# What Makes a Better Binder for an Rgg-Type Regulator? Worked Problems

The target is the C-terminal domain of an HTH-type transcriptional regulator Rgg from Enterococcus durans. Rgg proteins are bacterial gene regulators, many of which respond to small signalling peptides.

The site is mostly helical. Its centre is greasy, with Ala23, Ile26, Ile27, Tyr30, Phe40, Ile44 and Phe50, and charged or polar residues such as Asp19, Arg39, Asn47, Arg79 and Gln90 lie around it.

Every structure and every binding outcome here is a computed prediction; nothing has been measured.

Target sequence: MHASYVLIRKRENDAIQVDSIGAQKIIKDYLDSIENWGRFELSIFINTLFCFSDEYIFDHSKRSVKKMKTYVDDLYFNRDMASFLINGTQLAFERDSTELFTYFFRELKQFSDKFNSTDAKIAWKVFSFLSTDDIHDQQKKAELFFALHFWEKDNYVRYVEEKINLLG

The binder is a 63-residue miniprotein: two helices, then a phenylalanine-rich tail. Helix 1 lays Leu9, Leu12 and Ile16 on the greasy centre, while helix 2 brings Leu50, Phe51 and Leu54 alongside. Each candidate below is compared with the parent, meaning the best design so far.

Starting binder: ERSFIERFLEELTAFIERGLELRERREEEDDDDDDREELEEELEDLEGELFDFLDDFFFFPFS

The two are predicted to dock like this:
Amino acid sequence: MHASYVLIRKRENDAIQVDSIGAQKIIKDYLDSIENWGRFELSIFINTLFCFSDEYIFDHSKRSVKKMKTYVDDLYFNRDMASFLINGTQLAFERDSTELFTYFFRELKQFSDKFNSTDAKIAWKVFSFLSTDDIHDQQKKAELFFALHFWEKDNYVRYVEEKINLLG
Amino acid sequence: ERSFIERFLEELTAFIERGLELRERREEEDDDDDDREELEEELEDLEGELFDFLDDFFFFPFS
Repeated sequence: MHASYVLIRKRENDAIQVDSIGAQKIIKDYLDSIENWGRFELSIFINTLFCFSDEYIFDHSKRSVKKMKTYVDDLYFNRDMASFLINGTQLAFERDSTELFTYFFRELKQFSDKFNSTDAKIAWKVFSFLSTDDIHDQQKKAELFFALHFWEKDNYVRYVEEKINLLG
Repeated sequence: ERSFIERFLEELTAFIERGLELRERREEEDDDDDDREELEEELEDLEGELFDFLDDFFFFPFS
């Protein structure tokens, strides 16, 4: 599972080209045409946040959270909410968007604590390390990598290594 | 050639187009509860296919 939304963000910074822009427009036009989103629309939105401006994401975030809370199956709620908050935190980090990151990073922590979500907790610790002075702390780096290896989060290991190397 | 992200978006728009087609058929099937139940089941199946597709792209912070 190595799809990289980070690569799409870098291409956005490099003036994203024809086929990607066409598909992004189709997705946005579809979502805009639906007044009352169901889980189908939410799943699209959550997994295509990179297609949207910070303003669009902010405008739809509270409604999306409210709709997910109406799910009958709590496993669907926990899964979709974790995905939303993790994907949003990563996108905000990659965009260097302080306002978006503050929102998603805080919400990710609150969710991870309230629902005891291991995936959300691991993601929060990764972005806490990357976004603070902890990234320069060799003991905290060793502790993070030990935990990521222990939980076999190879994708996070590679991501954190890459970000540390960009600082070198 | 098409990048991984272009393939992801293309498949996602195909799900959108299939969903629109099924919803249009449902609106046209106005006379039989059994036909409507079959279309609703097809929509539920389509949602499940979308979730399975998206699950392959979940949990990946990469650059």

## 1. Arginine in place of Phe4, threonine in place of Phe62

Problem: In the parent, Phe4 at the start of helix 1 only grazes the target's Ser4. Phe62, in the tail, lightly touches the target's Gln90, Asn155 and Tyr159. Is this pair of mutations tolerated without loss of predicted affinity?

Solution: Yes, tolerated, with predicted affinity about unchanged, so the parent stays. Neither new side chain holds a lasting contact, though the binder's Phe60 now rests on Gln90. Probably little is lost because the original contacts were so light.

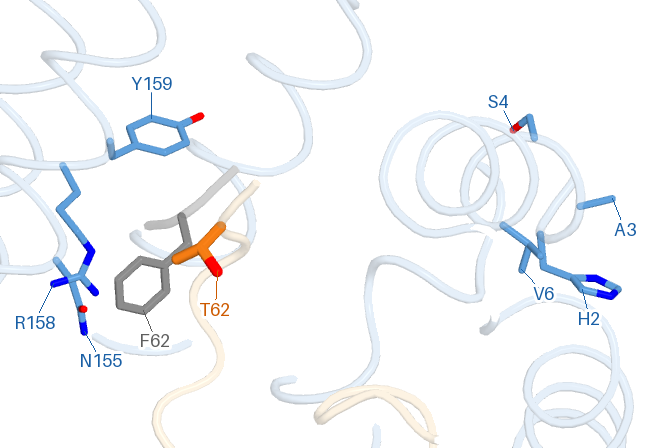
Threonine in place of the binder's Phe62 (old side chain gray, new one orange), with target residues including Asn155 and Tyr159 in blue. Here and below, any dashes link polar atoms that lie close in one sampled model; a bond that most other predictions lack is treated as absent in the text.

## 2. Glutamate in place of Pro61, tryptophan in place of Ser63

Problem: Both residues are in the tail. Pro61 sits against the target's Gln90, while Ser63 touches nothing lasting. Is the double variant a weaker or stronger predicted partner for the target?

Solution: Apparently neither, and the parent is kept. Glu61 loses the proline's contact, while Trp63 covers the target's Phe50, Gln90, Leu91 and Glu94. Phe58, Phe59 and Phe60 also find new neighbours. The large aromatic ring plausibly offsets what the proline gave up.

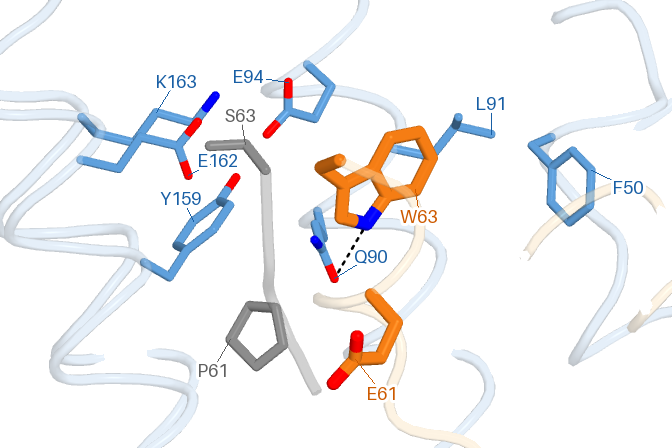
Tryptophan in place of Ser63 and glutamate in place of Pro61, with target residues including Phe50, Gln90, Leu91 and Glu94.

## 3. Leucine in place of Phe58 and of Phe60

Problem: Phe58 leans on the target's Ser83, and Phe60 has no lasting contact in the parent. Does the double-leucine variant lose predicted affinity for the target?

Solution: No, predicted affinity is preserved, and the parent does not change. Leu58 makes no lasting contact, and Leu60 just brushes Gln90 and Asn155. Leucine is smaller than phenylalanine but still greasy, which may be all these tail positions need.

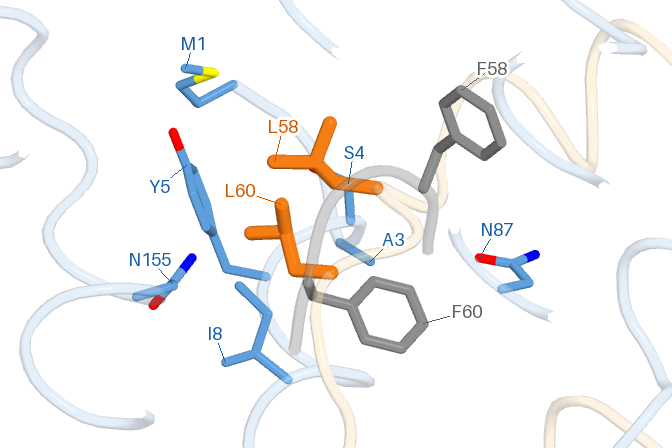
Leucine in place of Phe60 and Phe58, with target residues including Asn87 and Asn155.

## 4. Valine in place of Leu54, arginine in place of Ser63

Problem: Leu54, on helix 2, lies against the target's Ser43 and Asn47. Ser63, at the very end of the tail, still touches nothing lasting. Should we expect these mutations to leave predicted binding intact, or change it?

Solution: Change it, for the better. This candidate becomes the parent, carrying Val54 and Arg63. Val54 keeps Asn47 but gives up Ser43, and Arg63 hydrogen-bonds to the target's Asn87. That new polar contact may help, but the mutations were made together and the pose also shifts, so neither can be credited alone.

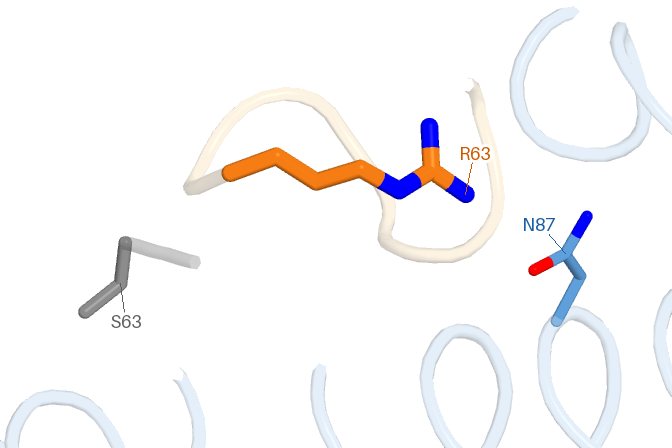
Arginine in place of Ser63, the old binder laid onto the new pose, with the target's Asn87.

## 5. Glutamate in place of Arg18 and of Arg23

Problem: Both arginines are on helix 1. Arg18 has no lasting contact, but Arg23 hydrogen-bonds to the target's Tyr30 and forms a salt bridge with its Glu41. Is this double charge reversal tolerated without loss of predicted affinity?

Solution: No, predicted affinity falls by a large margin, and the parent stands. Neither glutamate holds a contact. A likely reason is charge: a negative residue at 23 cannot form a salt bridge with the target's negative Glu41.

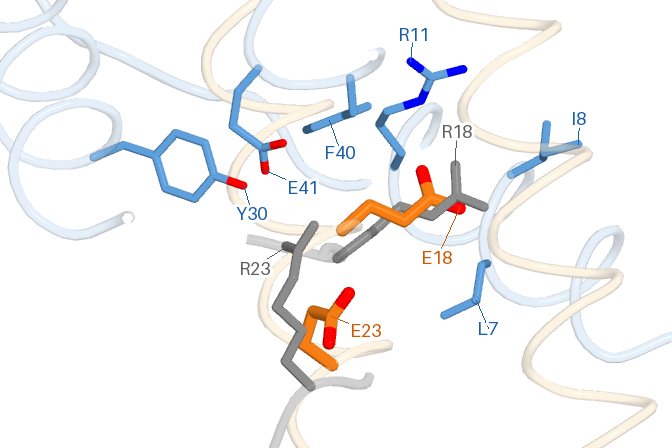
Glutamate in place of Arg23 and Arg18, with target residues including Tyr30, Phe40 and Glu41.

## 6. Serine in place of Glu11, tyrosine in place of Phe57

Problem: Glu11 on helix 1 and Phe57 at the end of helix 2 both lack lasting target contacts. Is the double variant a weaker or stronger predicted partner?

Solution: Apparently neither, so nothing is carried forward. Ser11 stays out of contact and Tyr57 only skims the target's Asn47, while Phe60 lets go of Gln90. Positions that contribute few contacts plausibly have little to lose.

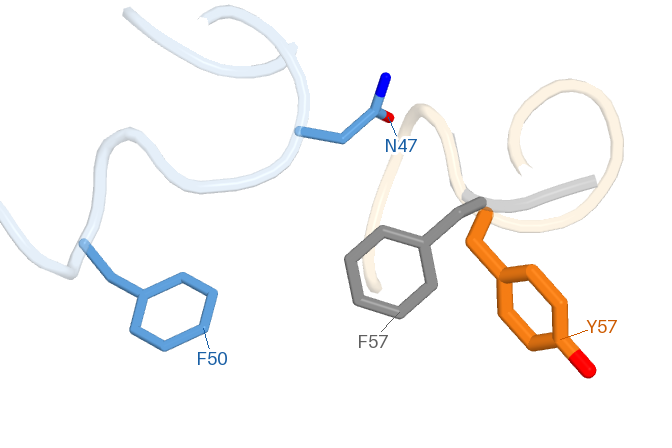
Tyrosine in place of Phe57, with the target's Asn47 and Phe50.

## 7. Aspartate in place of Leu9, phenylalanine in place of Arg23

Problem: Leu9, on helix 1, nestles against the target's Phe50 and Cys51. Arg23 again holds Tyr30 and Glu41. Does this variant lose predicted affinity for the target?

Solution: Yes, much of it is lost, and the parent remains. The model does not settle on a reliable docked arrangement, so new contacts cannot be read. Placing a charge where a greasy side chain met a greasy patch is a plausible cause, but the loss of Arg23 may matter as much.

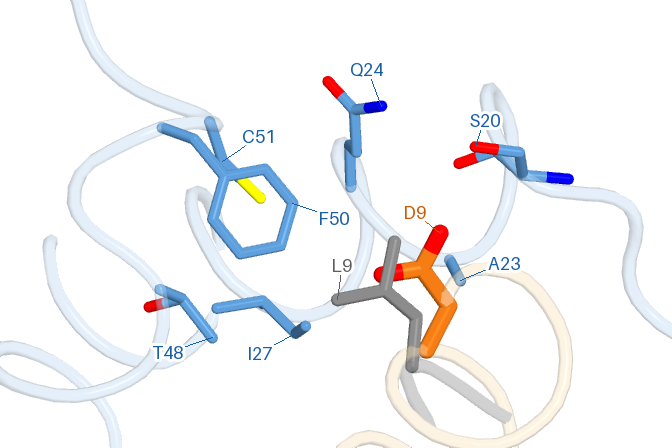
Aspartate in place of Leu9, the variant laid onto the earlier design's pose, with target residues including Ala23, Ile27, Phe50 and Cys51.

## 8. Leucine in place of Ile16, lysine in place of Arg63

Problem: Ile16, in the middle of helix 1, touches the target's Ile27, Tyr30 and Ile44. Arg63 hydrogen-bonds to Asn87. Should we expect these two conservative mutations to leave predicted binding intact, or change it?

Solution: Change it, for the worse, and by a large margin. The parent is retained. No trustworthy pose emerges, and the parent's contacts do not explain why such mild swaps should cost so much.

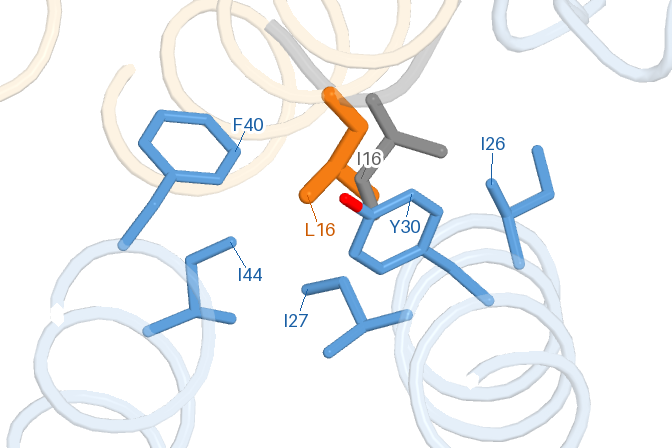
Leucine in place of Ile16, with the target's Ile26, Ile27, Tyr30, Phe40 and Ile44.

## 9. Tyrosine in place of Arg18, lysine in place of Glu47

Problem: Arg18 makes no lasting contact. Glu47, on helix 2, lies along the target's Phe40. Is this pair tolerated without loss of predicted affinity?

Solution: No, predicted affinity drops sharply, and the parent is unchanged. The binding pose is too uncertain to interpret. Lysine reverses the charge at 47, close to the target's Arg39, which might contribute, but the tyrosine cannot be ruled out.

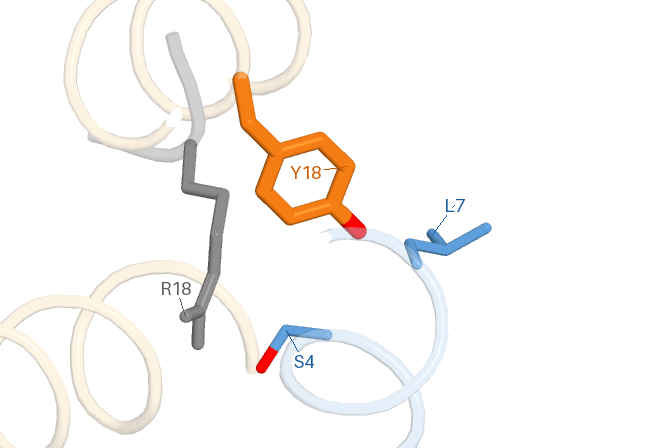
Tyrosine in place of Arg18, with the target's Ser4 and Leu7.

## 10. Isoleucine in place of Leu12, glycine in place of Phe59

Problem: Leu12, on helix 1, rests on the target's Ile27. Phe59, in the tail, has no lasting contact in this parent. Is the variant a weaker or stronger predicted partner for the target?

Solution: Apparently neither, and the parent holds its place. Ile12 reaches both Ile27 and Ile44, Leu9 gains Ala23, and Phe60 loses Gln90. Isoleucine is as greasy as leucine, which fits its acceptance in this pocket.

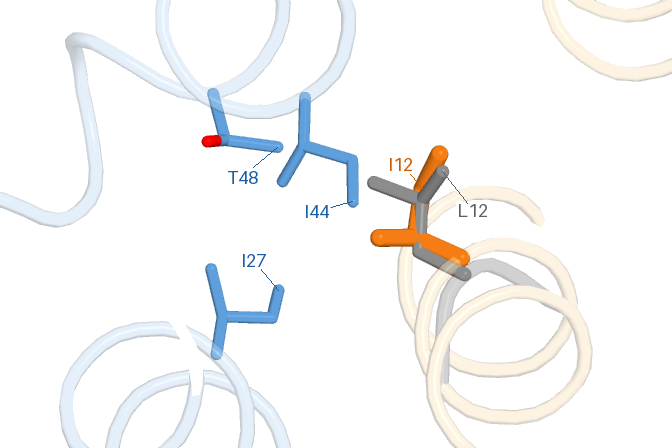
Isoleucine in place of Leu12, with the target's Ile27, Ile44 and Thr48.

## 11. Leucine in place of Phe8, tyrosine in place of Ile16

Problem: Phe8, on helix 1, lightly meets the target's Asn47 and Thr48. Ile16 is buried against Ile27, Tyr30 and Ile44. Does this variant lose predicted affinity for the target?

Solution: Yes, a large part of it, so the parent stays in place. Again the model gives no dependable pose. Tyrosine is bulkier and more polar than isoleucine and may not fit this greasy spot, although the change at Phe8 is not separated from it.

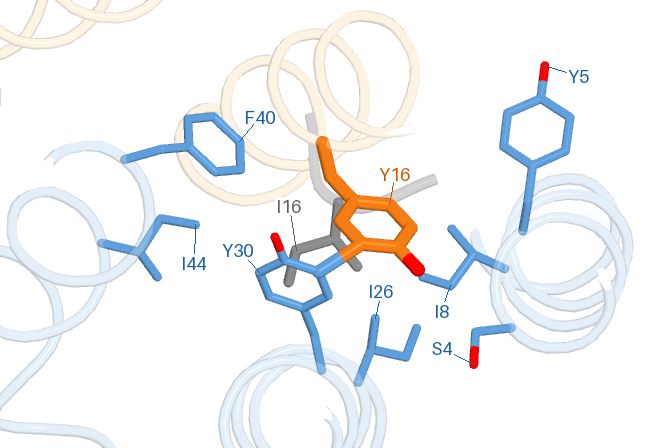
Tyrosine in place of Ile16, with target residues including Ile26, Tyr30, Phe40 and Ile44.

## 12. Methionine in place of Leu12, isoleucine in place of Arg18

Problem: Leu12 sits on the target's Ile27, and Arg18 touches nothing lasting. Should we expect these mutations to leave predicted binding intact, or change it?

Solution: Leave it about intact; the parent carries on. Met12 reaches Ile27, Ile44 and Thr48, while Ile18 stays free. Elsewhere, Leu50 loses Ile44 and Phe60 loses Gln90. Such losses may offset the longer side chain's extra reach.

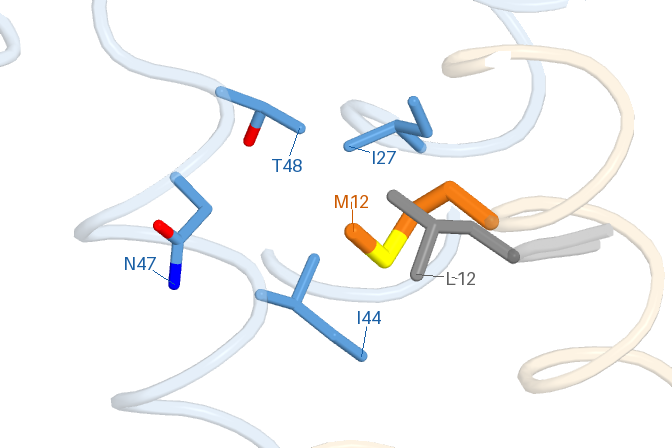
Methionine in place of Leu12, with the target's Ile27, Ile44, Asn47 and Thr48.

## 13. Glutamate in place of Gly19, glutamine in place of Glu47

Problem: Gly19, on helix 1, has no side chain and no lasting contact. Glu47, on helix 2, lies along the target's Phe40. Is this pair tolerated without loss of predicted affinity?

Solution: Yes, and predicted affinity even improves. Glu19 and Gln47 join the parent. Both now lie against Phe40, though Leu46 moves off it. Giving position 19 a side chain may provide useful cover, but the two mutations are not tested apart.

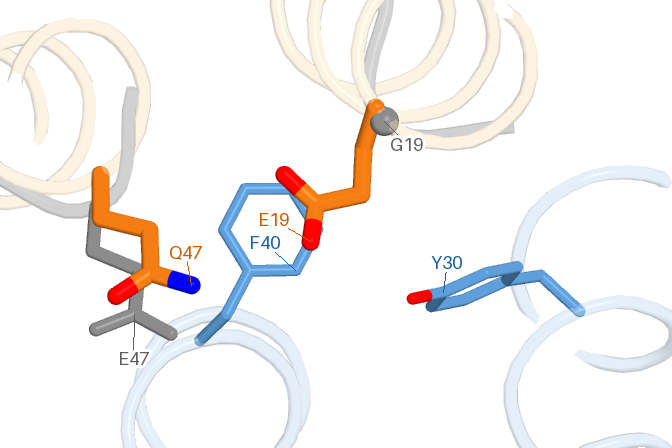
Glutamine in place of Glu47 and glutamate in place of Gly19, with the target's Tyr30 and Phe40.

## 14. Lysine in place of Arg23, methionine in place of Phe58

Problem: Arg23 holds the target's Tyr30 and Glu41 by hydrogen bond and salt bridge. Phe58, in the tail, has no lasting contact. Is the variant a weaker or stronger predicted partner?

Solution: Apparently neither, so the parent is not replaced. Lys23 only brushes Tyr30 and Glu41, and Met58 only brushes Asn87. Lysine keeps the positive charge facing Glu41, which may be why the change is tolerated.

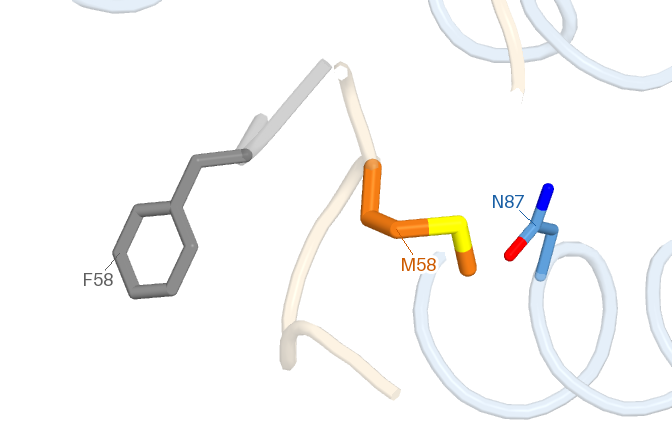
Methionine in place of Phe58, the old binder laid onto the new pose, with the target's Asn87.

## 15. Tyrosine in place of Phe58, methionine in place of Phe62

Problem: Phe58 is still free of lasting contacts. Phe62 is now well surrounded by the target's Ile86, Gln90, Phe127, Tyr156 and Tyr159. Does the variant lose predicted affinity for the target?

Solution: No, predicted affinity is preserved, and the parent is kept. Met62 retains only Tyr159, while Tyr58 picks up Ser83 and Ile86. The new tyrosine contacts may compensate for those lost at 62.

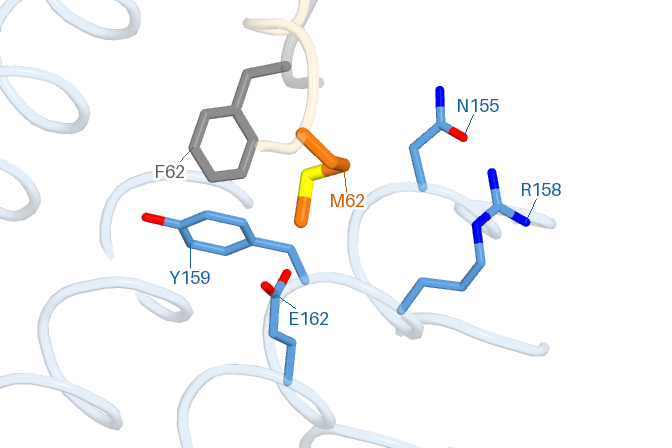
Methionine in place of Phe62, the old binder laid onto the new pose, with the target's Asn155, Arg158, Tyr159 and Glu162.

## 16. Isoleucine in place of Leu12, tyrosine in place of Phe51

Problem: Leu12 rests on the target's Ile27. Phe51, on helix 2, covers Arg39 and Ser43. Should we expect these mutations to leave predicted binding intact, or change it?

Solution: Change it, for the better, and both mutations are carried forward. Ile12 touches Ile27 and Ile44. Tyr51 keeps its neighbours, adds Phe40, and hydrogen-bonds to that residue's backbone. Tyrosine keeps the aromatic ring and adds a polar hydroxyl, a plausible gain, though its share is not isolated.

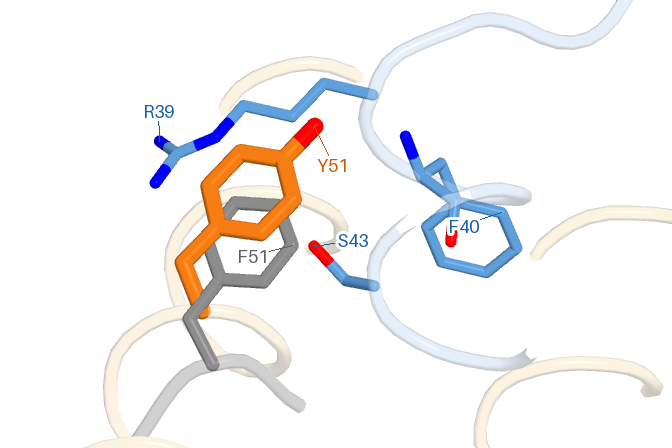
Tyrosine in place of Phe51, with the target's Arg39, Phe40 and Ser43.

## What does this target want from a binder?

The last candidate is the overall best, predicted to be far better than the start. It carries Ile12, Glu19, Gln47, Tyr51, Val54 and Arg63.

Final binder: ERSFIERFLEEITAFIERELELRERREEEDDDDDDREELEEELEDLQGELYDFVDDFFFFPFR

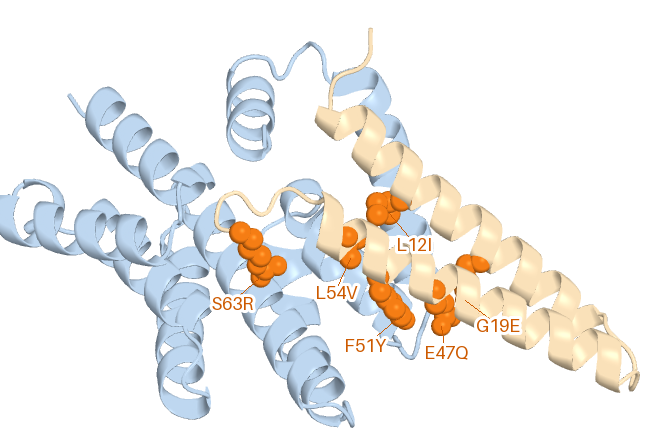
The whole final complex, target pale blue and binder pale orange, with side chains that differ from the start as orange spheres.

The predictions favor a greasy stripe on helix 1. Leu9, position 12 and Ile16 cover the target's Ile27, Ile44, Phe50 and Cys51. Position 12 accepts leucine, isoleucine or methionine. Ile16 looks far less forgiving, since both variants there fail, though each had a companion mutation. Aspartate at 9 is best avoided, with the same caution.

Around Phe40, the favored set is Glu19, Gln47, Leu50 and Tyr51: an aromatic ring with a hydroxyl at 51, and no lysine at 47, as far as paired mutations can show. Asp55 offers a negative charge to the target's Arg79.

At 23, a positive side chain seems the safe choice. Lysine is tolerated, while the variants with glutamate or phenylalanine there fail. Still, Arg23 has no lasting contact in the final model, and neither does Arg63, so their direct roles remain uncertain.

The tail is permissive: several swaps at 58 to 62 change little, so effort is better spent on the helices.